Target, a YceI-like lipid/polyisoprenoid-binding protein from Chryseobacterium: MKIFLFLLFPFFTFYAQTNNFPLKDKDFSRIILNEKLGFEGEILDGKIEVIFVEVIKDSRKTENYSVKGTYTVNGKTLTCSGKLTFNHVFNVKDQPDQMLVFGDFYLNGTQPDIDDGIFKGKFRIQTTKELNSVNKSSNTTFKGVFENFESGKKVDFWFANFYHSDISKVIFK

Starting design, a 69-residue minibinder: SLADLLEGLHVFIDVETGFSFLLDAYFTPNEEELSKVKEPVIVEVPDEDGDLVEYTLRPMTEDDVEEVN

The two are predicted to dock like this:
């Protein structure tokens, strides 16, 4: 009787299913797709803009989303692709229709260029539980380290979409 | 924990709505001052029409949230 072989197979399958992101049945692709709100931020001392033109939820590991887009630094636009991996969710106690969602990501440059490289870091989504559209109640932020492929130089970056048109003009009273 | 996930991010809550705001150091006037904010602050933010909208913001804490498992 070959019972030992069946026990090994289930253990390998179980080990591969250790990501416990609790909202695997939800689709965040419309929140991530940003053609209308654009991502803006900083890389080193300059401005960065990021546009995602394709966002696809993975059909098997549904906490993963593949992305394609562009990034623009100092007037130069390069193509990229990558992956977002969701891992944590928090409800806001006094606003139960709101949540904070966290994950890890990378964006790999896909265009041969001396300025090409890879973005790696963490993302945060603040949103209502209505995921069909981006609205003024949503904000998504990416932060991490960019490494240039040619030089190996590493620089910090962040980029986000904001529901206010000029968040750089926040005035403290 | 929330604190580990928020490392390097400055998250505030609008006291009227409970919706959170990211005020990252790279686009705010003073990152060091943001790190020290402990009490509610009043801010004005221009909307898409250029009209100033007033918010009362306080730092988000772990008491504001509950993780979903």
């Amino acid at each position: 009787m070959k019972i030992f072989l069946f026990l090994l197979f289930p253990f390998f399958t179980f080990y591969a299913q250790t990501n416990n992101f609790p909202l695997k049945d939800k689709d965040f692709s419309r929140i991530i797709l940003n053609e209308k709100l654009g991502f803006e931020g900083e890389i080193l001392d300059g401005k960065i803009e990021v546009i995602f033109v394709e966002v696809i939820k993975d059909s098997r590991k549904t906490e993963n989303y593949s992305v394609k887009g562009t990034y623009t630094v100092n007037g130069k636009t390069l193509t990229c692709s990558g992956k977002l991996t969701f891992n944590h969710v928090f409800n806001v106690k006094d606003q139960p229709d709101q949540m904070l969602v966290f994950g890890d990501f990378y964006l790999n440059g896909t265009q041969p260029d001396i300025d090409d490289g890879i973005f790696k870091g963490k993302f945060r989504i603040q949103t209502t539980k209505e995921l069909n559209s981006v609205n003024k109640s949503s904000n998504t932020t990416f932060k991490g380290v960019f490494e240039n492929f040619e030089s190996g130089k590493k620089v910090d970056f962040w980029f986000a979409n904001f529901y206010h048109s000029d968040i750089s003009k926040v005035i403290f009273k | 924990s929330l604190a580990d996930l928020l490392e390097g991010l400055h998250v505030f809550i609008d006291v009227e709505t409970g919706f959170s705001f990211l005020l990252d150091a790279y686009f705010t006037p003073n990152e060091e001052e943001l790190s020290k904010v402990k009490e509610p602050v009043i801010v004005e933010v221009p909307d898409e029409d250029g009209d100033l909208v007033e918010y009362t913001l306080r730092p988000m804490t772990e008491d504001d949230v509950e993780e979903v498992n």

The starting binder lay across a largely β-stranded face of the target. Its first helix covered target Phe90 and Phe102, and its second strand crossed target Gln126 and Thr141. Its third strand paired with the target's C-terminal segment around Ile171, and its tail paired with target Val89 to Lys93. All structures and binding effects here were predicted, not measured.

## Step 1: L23R

Leu23, in the binder's second strand, only grazed target Val170 and Phe172. Following L23R, the target was predicted to be bound about as well as by the starting design, which remained the current lead. Arginine found no steady partner, and binder Tyr26 and Val41 lost contacts. The leucine had probably contributed little.

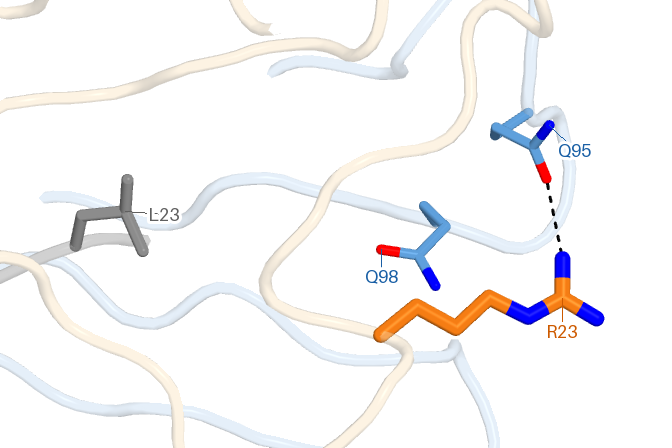
L23R near target Gln95 and Gln98, with the old binder overlaid on the new pose; old side chains are gray, new ones orange and target residues blue. The close-ups each come from a single predicted structure, whose polar contacts are dashed; the text counts only contacts that most of the models share.

## Step 2: T56I

Thr56, in the binder's fourth strand, had no lasting contact with the target. The T56I mutant was classed as affinity-enhancing in the prediction and became the current lead.

Isoleucine made no steady contact either, but the pose shifted. Binder Leu5 and Glu7 gained backbone hydrogen bonds to target Arg124, and binder Leu9 packed against target Leu100, while binder Ser20 let go of target Gln126. The benefit was presumably indirect, perhaps through isoleucine's good fit to a β-strand.

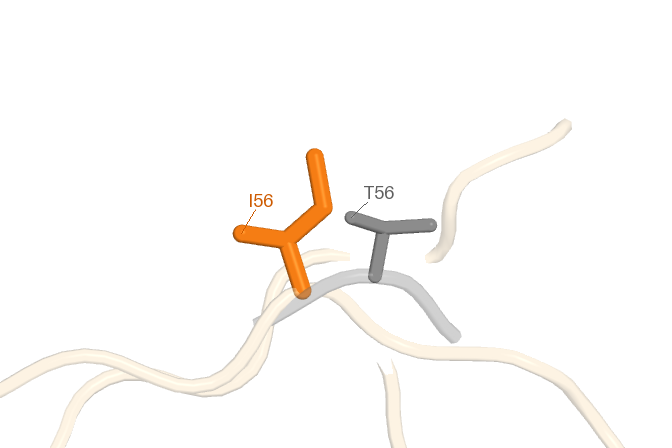
T56I, with the old binder overlaid on the new pose and no target residue near enough to draw.

## Step 3: S20H/L22N/V43F

In the binder's second strand, Ser20 hydrogen-bonded to target Gln95, and Leu22 rested on target Val92 and Gln126. Binder Val43, in the third strand, sat against target Val170 and Phe172. Adding S20H/L22N/V43F was expected to weaken binding, and the swaps were dropped.

Binder His20 only brushed target Gln95, and Asn22 had no steady partner, though Phe43 kept the valine's contacts. The pose moved and bonds to target Arg124 were lost. Poorer anchoring of the second strand was a plausible cause, but no swap was isolated.

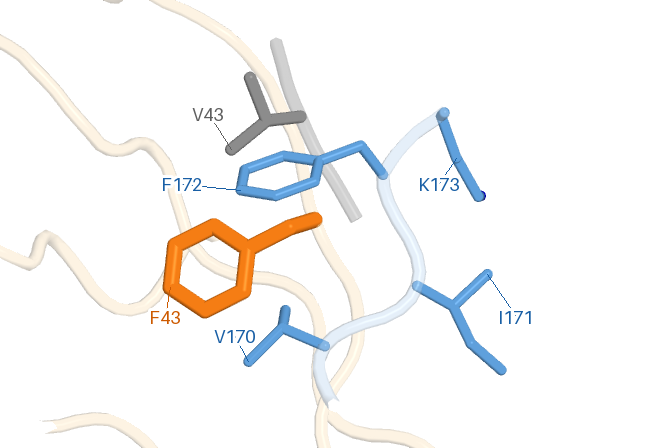
V43F beside target Val170, Ile171, Phe172 and Lys173.

## Step 4: L22S/V37W/V43W

Binder Leu22 touched target Val92 and Gln126, loop residue Val37 touched target Phe172, and Val43 touched target Val170 and Phe172. Following L22S/V37W/V43W, the target was predicted to be bound less well than by the current lead, which stayed.

Serine hydrogen-bonded to target Gln126 but left Val92. In a shifted pose, both tryptophans met target Ile167, and binder positions 34, 37 and 43 all lost target Phe172. The large rings may have disrupted the aliphatic cluster around that phenylalanine.

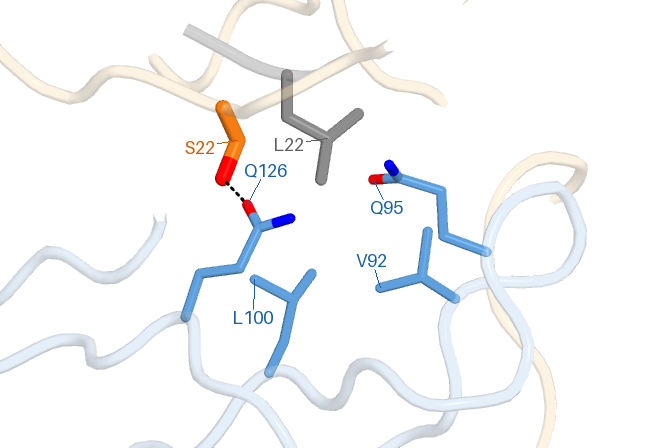
L22S among target Val92, Gln95, Leu100 and Gln126.

## Step 5: L34I

Leu34, in the binder's second helix, lay against target Val170 and Phe172. L34I was classed as affinity-neutral in the prediction and was not kept. Isoleucine touched the same residues, suggesting that this hydrophobic patch tolerated either branching pattern.

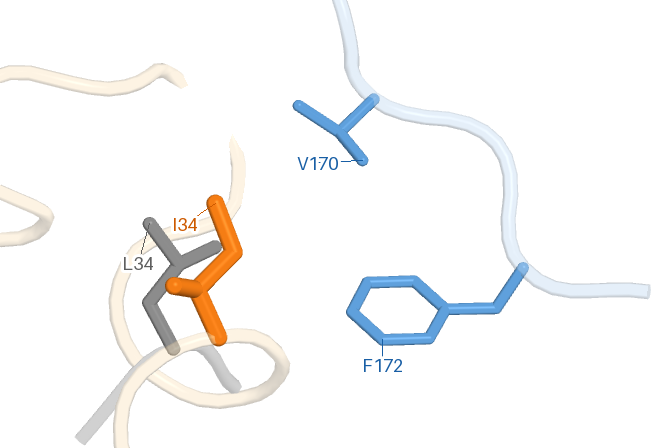
L34I beside target Val170 and Phe172.

## Step 6: V43W/V45K/M60W

On the binder's third strand, Val43 contacted target Val170 and Phe172, and Val45 contacted target Ile167 and Val170. Binder loop residue Met60 covered target Val92 and Leu100. Adding V43W/V45K/M60W was expected to make binding weaker, so the current lead stood.

Tryptophan at 43 kept its partners, but binder Lys45 and Trp60 had no stable contacts, and the pose shifted. A charge and a rigid ring probably suited these nonpolar surfaces less well than valine and flexible methionine, though their effects could not be separated.

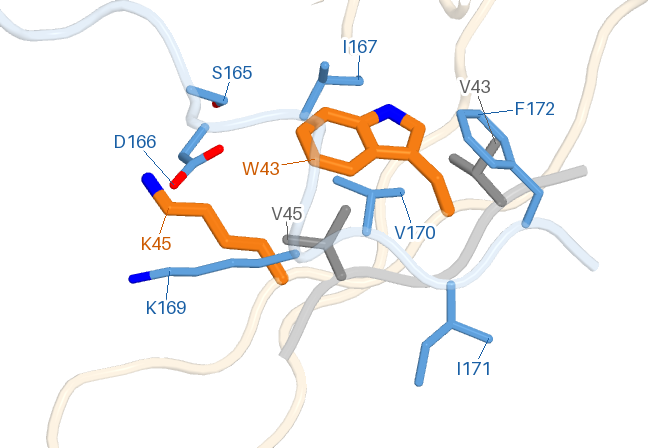
V43W and V45K near target Asp166, Ile167, Val170 and Phe172.

## Step 7: L22H/L23D/E67L

Binder Leu22 touched target Val92 and Gln126, and Leu23 now rested on target Ile167. Glu67, in the binder's last strand, hydrogen-bonded to target His88 and lay against Phe90. Following L22H/L23D/E67L, modelled binding was worse than for the current lead, and the swaps were discarded.

Binder His22 lost steady contact, and Asp23 only skimmed target Arg124 and Gln126. Leucine at 67 still met target Phe90 but could not hydrogen-bond to His88. Any of these losses could have mattered.

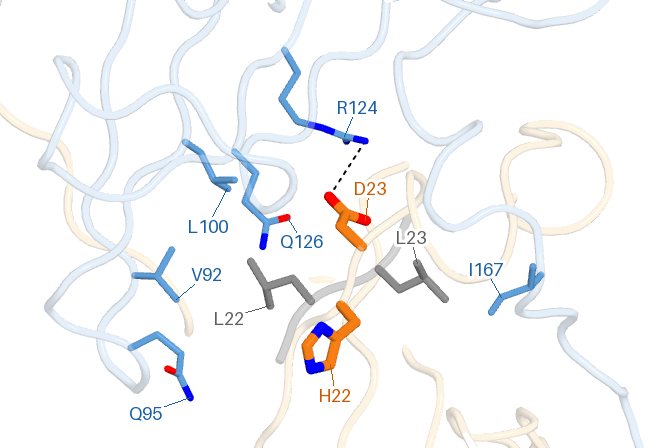
L22H and L23D near target Val92, Arg124, Gln126 and Ile167.

## Step 8: E67K

This swap changed only binder Glu67, the partner of target His88 and Phe90. The prediction classed E67K as strongly affinity-reducing, and it was dropped.

Lysine turned up elsewhere along the target, pairing its backbone with Lys93 and forming a salt bridge with Asp94. The pose shifted, and the backbone bonds to target Arg124 disappeared. The tail had apparently slipped out of register, and the new salt bridge did not seem to compensate.

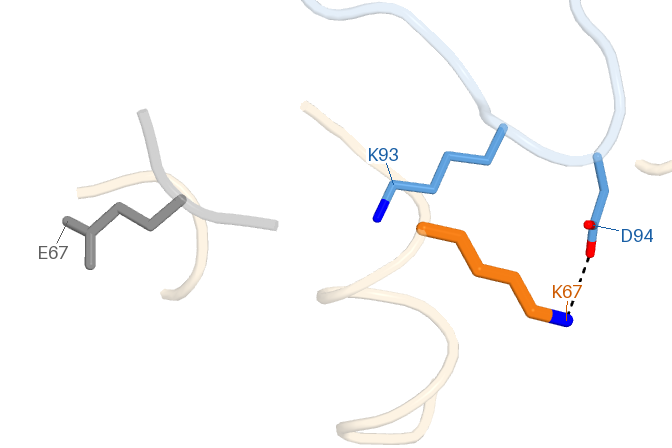
E67K with target Lys93 and Asp94, the old binder overlaid on the new pose.

## Step 9: E67Q

Binder Glu67, on target His88 and Phe90, was next replaced by its uncharged amide counterpart. Adding E67Q was expected to make binding much weaker, and glutamate stayed.

Glutamine left both partners and made only glancing contact with target Asn91 and Lys93. Since it is nearly the same shape as glutamate, the carboxylate itself probably mattered. Every replacement tried here had lost the bond to target His88.

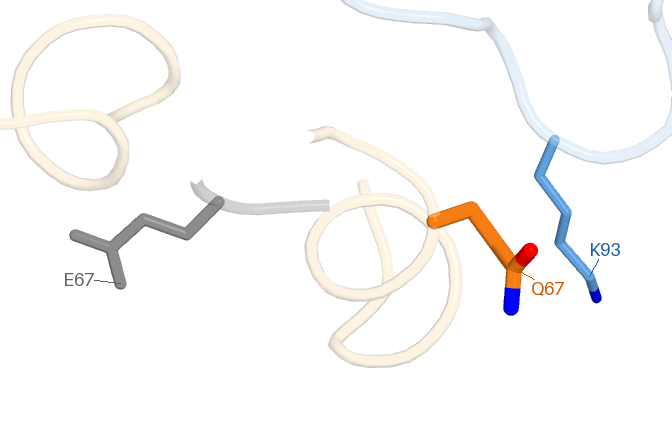
E67Q near target Lys93, with the old binder overlaid on the new pose.

## Step 10: V37A/I42V/V65G

Binder Val37 touched target Phe172, third-strand Ile42 grazed target Lys173, and last-strand Val65 sat on target Phe90. Following V37A/I42V/V65G, the target was predicted to be bound far less well than by the current lead, which was retained.

The binder took a different pose. Its Ala37 and Val42 had no steady contacts, and Gly65 only brushed target Leu23 and Lys26. Trimming side chains at both ends of the interface probably removed needed packing, and glycine may also have loosened the last strand.

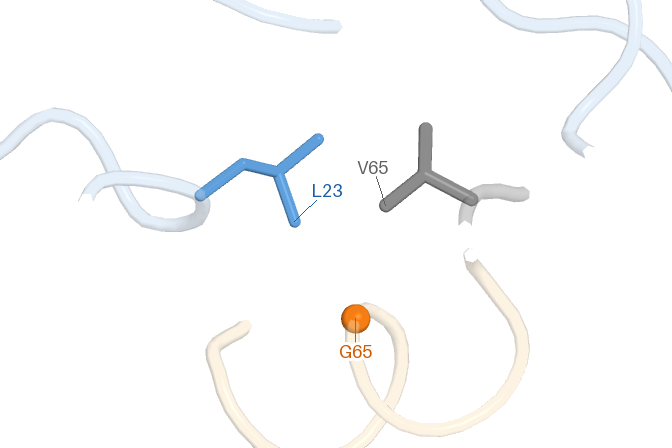
V65G near target Leu23, with the old binder overlaid on the new pose.

## Step 11: F21G/L52F/E66D

Binder Phe21, in the second strand, contacted target Ile167, and Leu52, in the fourth, contacted target Ile171. Binder Glu66 paired its backbone with target Asn91. F21G/L52F/E66D was classed as strongly affinity-reducing in the prediction and was not carried forward.

The complex could not be placed reliably, so there were no new contacts to interpret. Glycine and aspartate both favor strands poorly, which offered one untested explanation.

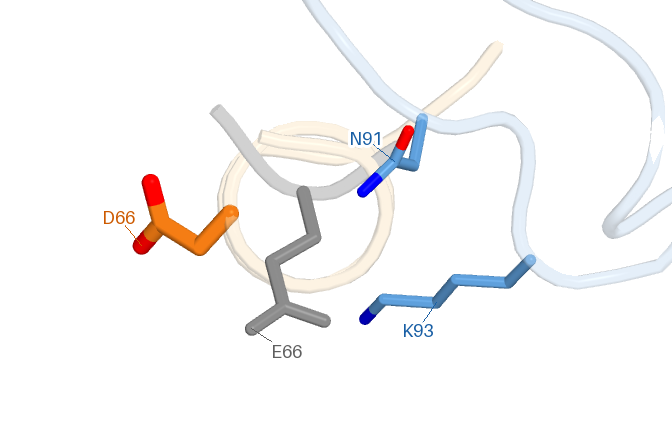
E66D with target Asn91 and Lys93, the variant overlaid on the earlier design's pose.

## Step 12: L22I/L23R/P46L

Binder Leu22 lay on target Val92 and Gln126, and Leu23 on target Ile167. Pro46, in the binder's third strand, made only slight contact with target Asp166 and Lys169. Adding L22I/L23R/P46L was expected to tighten binding, and this design became the current lead.

Isoleucine kept target Val92 and formed a backbone hydrogen bond to Gln126. Arginine kept target Ile167 and added a salt bridge to Asp166. Binder Leu46 packed against target Ser168 and Lys169 and paired with their backbone, plausibly helped by the amide hydrogen that proline lacks. No swap could take sole credit: L23R alone had been predicted neutral, though in the starting design's different pose.

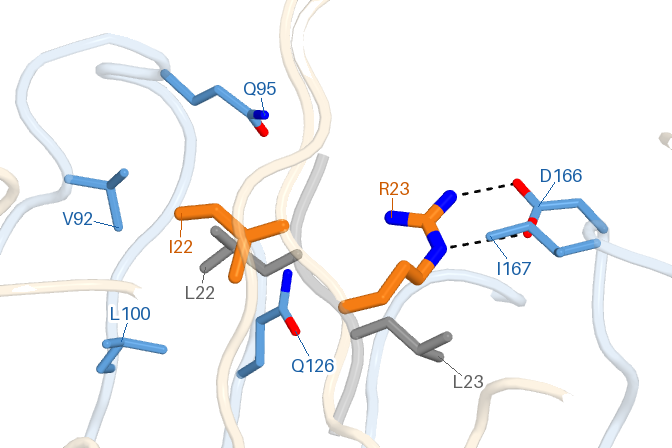
L22I and L23R with target Val92, Gln126, Asp166 and Ile167.

## Step 13: Y26W

Tyr26, in a binder loop, nestled against target Thr141, Trp158 and Phe162. Following Y26W, computed binding was worse than for the current lead, and tyrosine was kept.

Tryptophan retained target Thr141 but traded the aromatic partners for Arg124 and Lys143. Binder Leu9 also lost target Leu100. The larger ring probably fitted the aromatic patch less well.

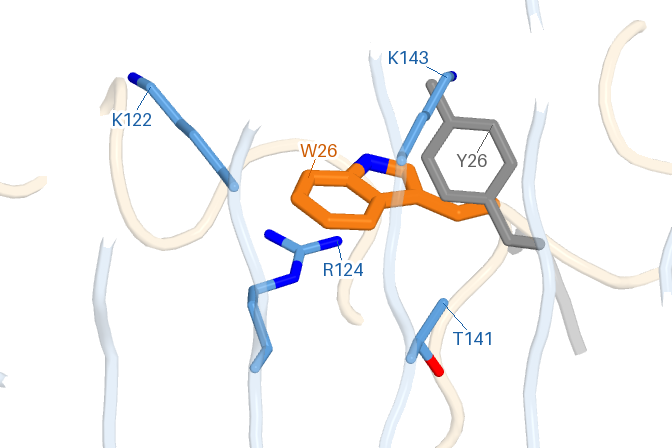
Y26W among target Lys122, Arg124, Thr141 and Lys143, with the old binder overlaid on the new pose.

## Step 14: F27D

Phe27, in the same binder loop, touched target Asn139, Ala160 and Phe162, with a backbone hydrogen bond to Ser165. The prediction classed F27D as affinity-enhancing, making it the current lead.

Aspartate kept only target Phe162. Binder Asp24 gained contact with that ring too, and binder Asn30 with target Val170, while binder Tyr26 left target Thr141. These contacts did not clearly explain the gain; a smaller residue may have let the loop settle.

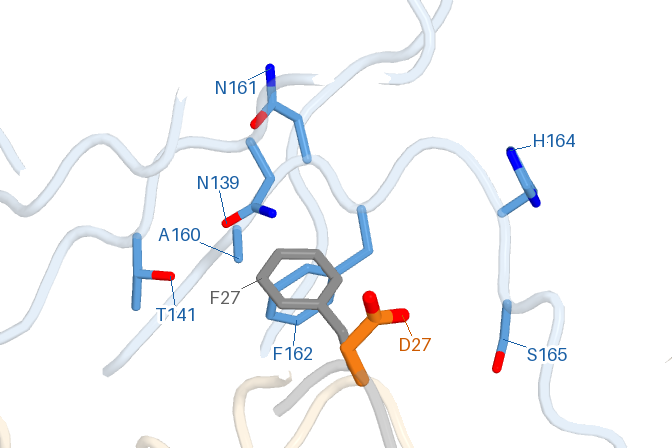
F27D near target Asn139, Ala160, Phe162 and Ser165.

## Step 15: L9I/F21A/L34K

Leu9, in the binder's first strand, contacted target Leu100 and Arg124. Binder Phe21 rested on target Ile167, and Leu34 on target Val170 and Phe172. Adding L9I/F21A/L34K was expected to weaken binding greatly, and the swaps were dropped.

Isoleucine kept only target Arg124, alanine just grazed target Gln95, and lysine had no steady partner. The pose shifted as well. Each swap gave up hydrophobic packing, and the combined loss was the likely cause.

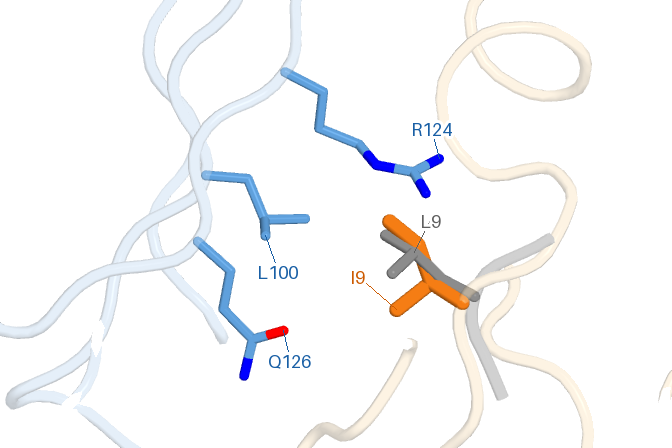
L9I beside target Leu100, Arg124 and Gln126.

## Step 16: L6Y

Leu6, in the binder's first helix, lightly touched target Leu100, Phe102 and Arg124. Following L6Y, the target was predicted to be bound far less well than by the current lead, so leucine stayed.

Tyrosine and binder Leu5 both packed against target Phe90, while binder Met60 lost target Val92. The ring may have crowded its neighbours, but these modest changes did not account for so large a drop.

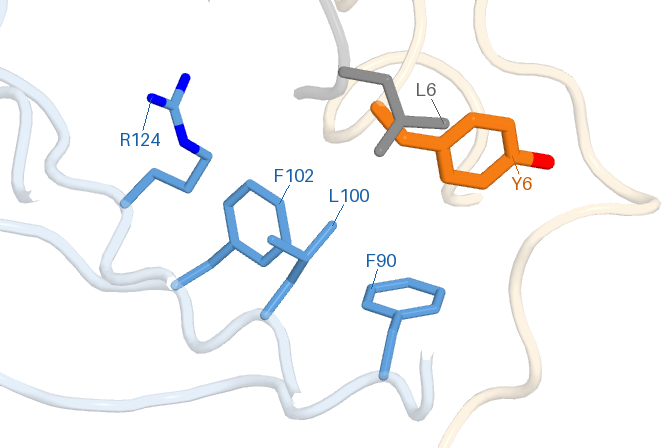
L6Y among target Phe90, Leu100, Phe102 and Arg124.

## The resulting design

The best design came from step 14 and carried L22I/L23R/F27D/P46L/T56I. It was predicted to bind far better than the start, with a confidently modelled interface.

Final sequence: SLADLLEGLHVFIDVETGFSFIRDAYDTPNEEELSKVKEPVIVEVLDEDGDLVEYILRPMTEDDVEEVN

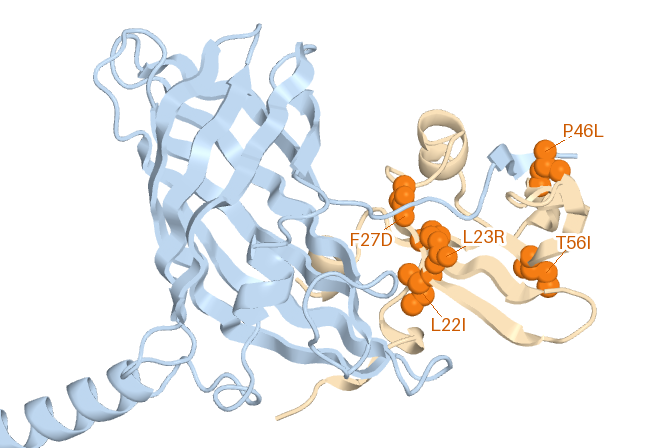
The whole final complex, with the target pale blue, the binder pale orange and side chains that differ from the start as orange spheres.

## What the target wants

The predictions favored a binder that paired backbones with the target at both ends of the site: binder Glu44 and Leu46 along target Ser168 to Ile171, and binder Asp64, Glu66 and Val68 along target Val89 to Lys93. Glutamate at binder position 67, facing target His88 and Phe90, was the clearest side-chain preference; lysine and even glutamine were predicted to be very costly.

Between these edges, the models favored nonpolar side chains, mostly of moderate size. Binder positions 34 (leucine or isoleucine), 37 and 43 gathered around target Phe172, and Phe21 and Val45 covered target Ile167. Binder Leu9, Ile22 and Met60 covered the patch at target Val92 and Leu100, and Val65 sat on target Phe90. Much of this evidence came from combined swaps, as did the support for Leu46 and for Arg23 facing target Asp166.

Single swaps favored binder Tyr26 against target Trp158 and Phe162, aspartate over phenylalanine at 27, and isoleucine at 56, away from the interface. The predictions argued against larger rings at binder positions 6 and 26, and against combinations that put glycine in strands or replaced the hydrophobic contacts with polar, tiny or oversized side chains.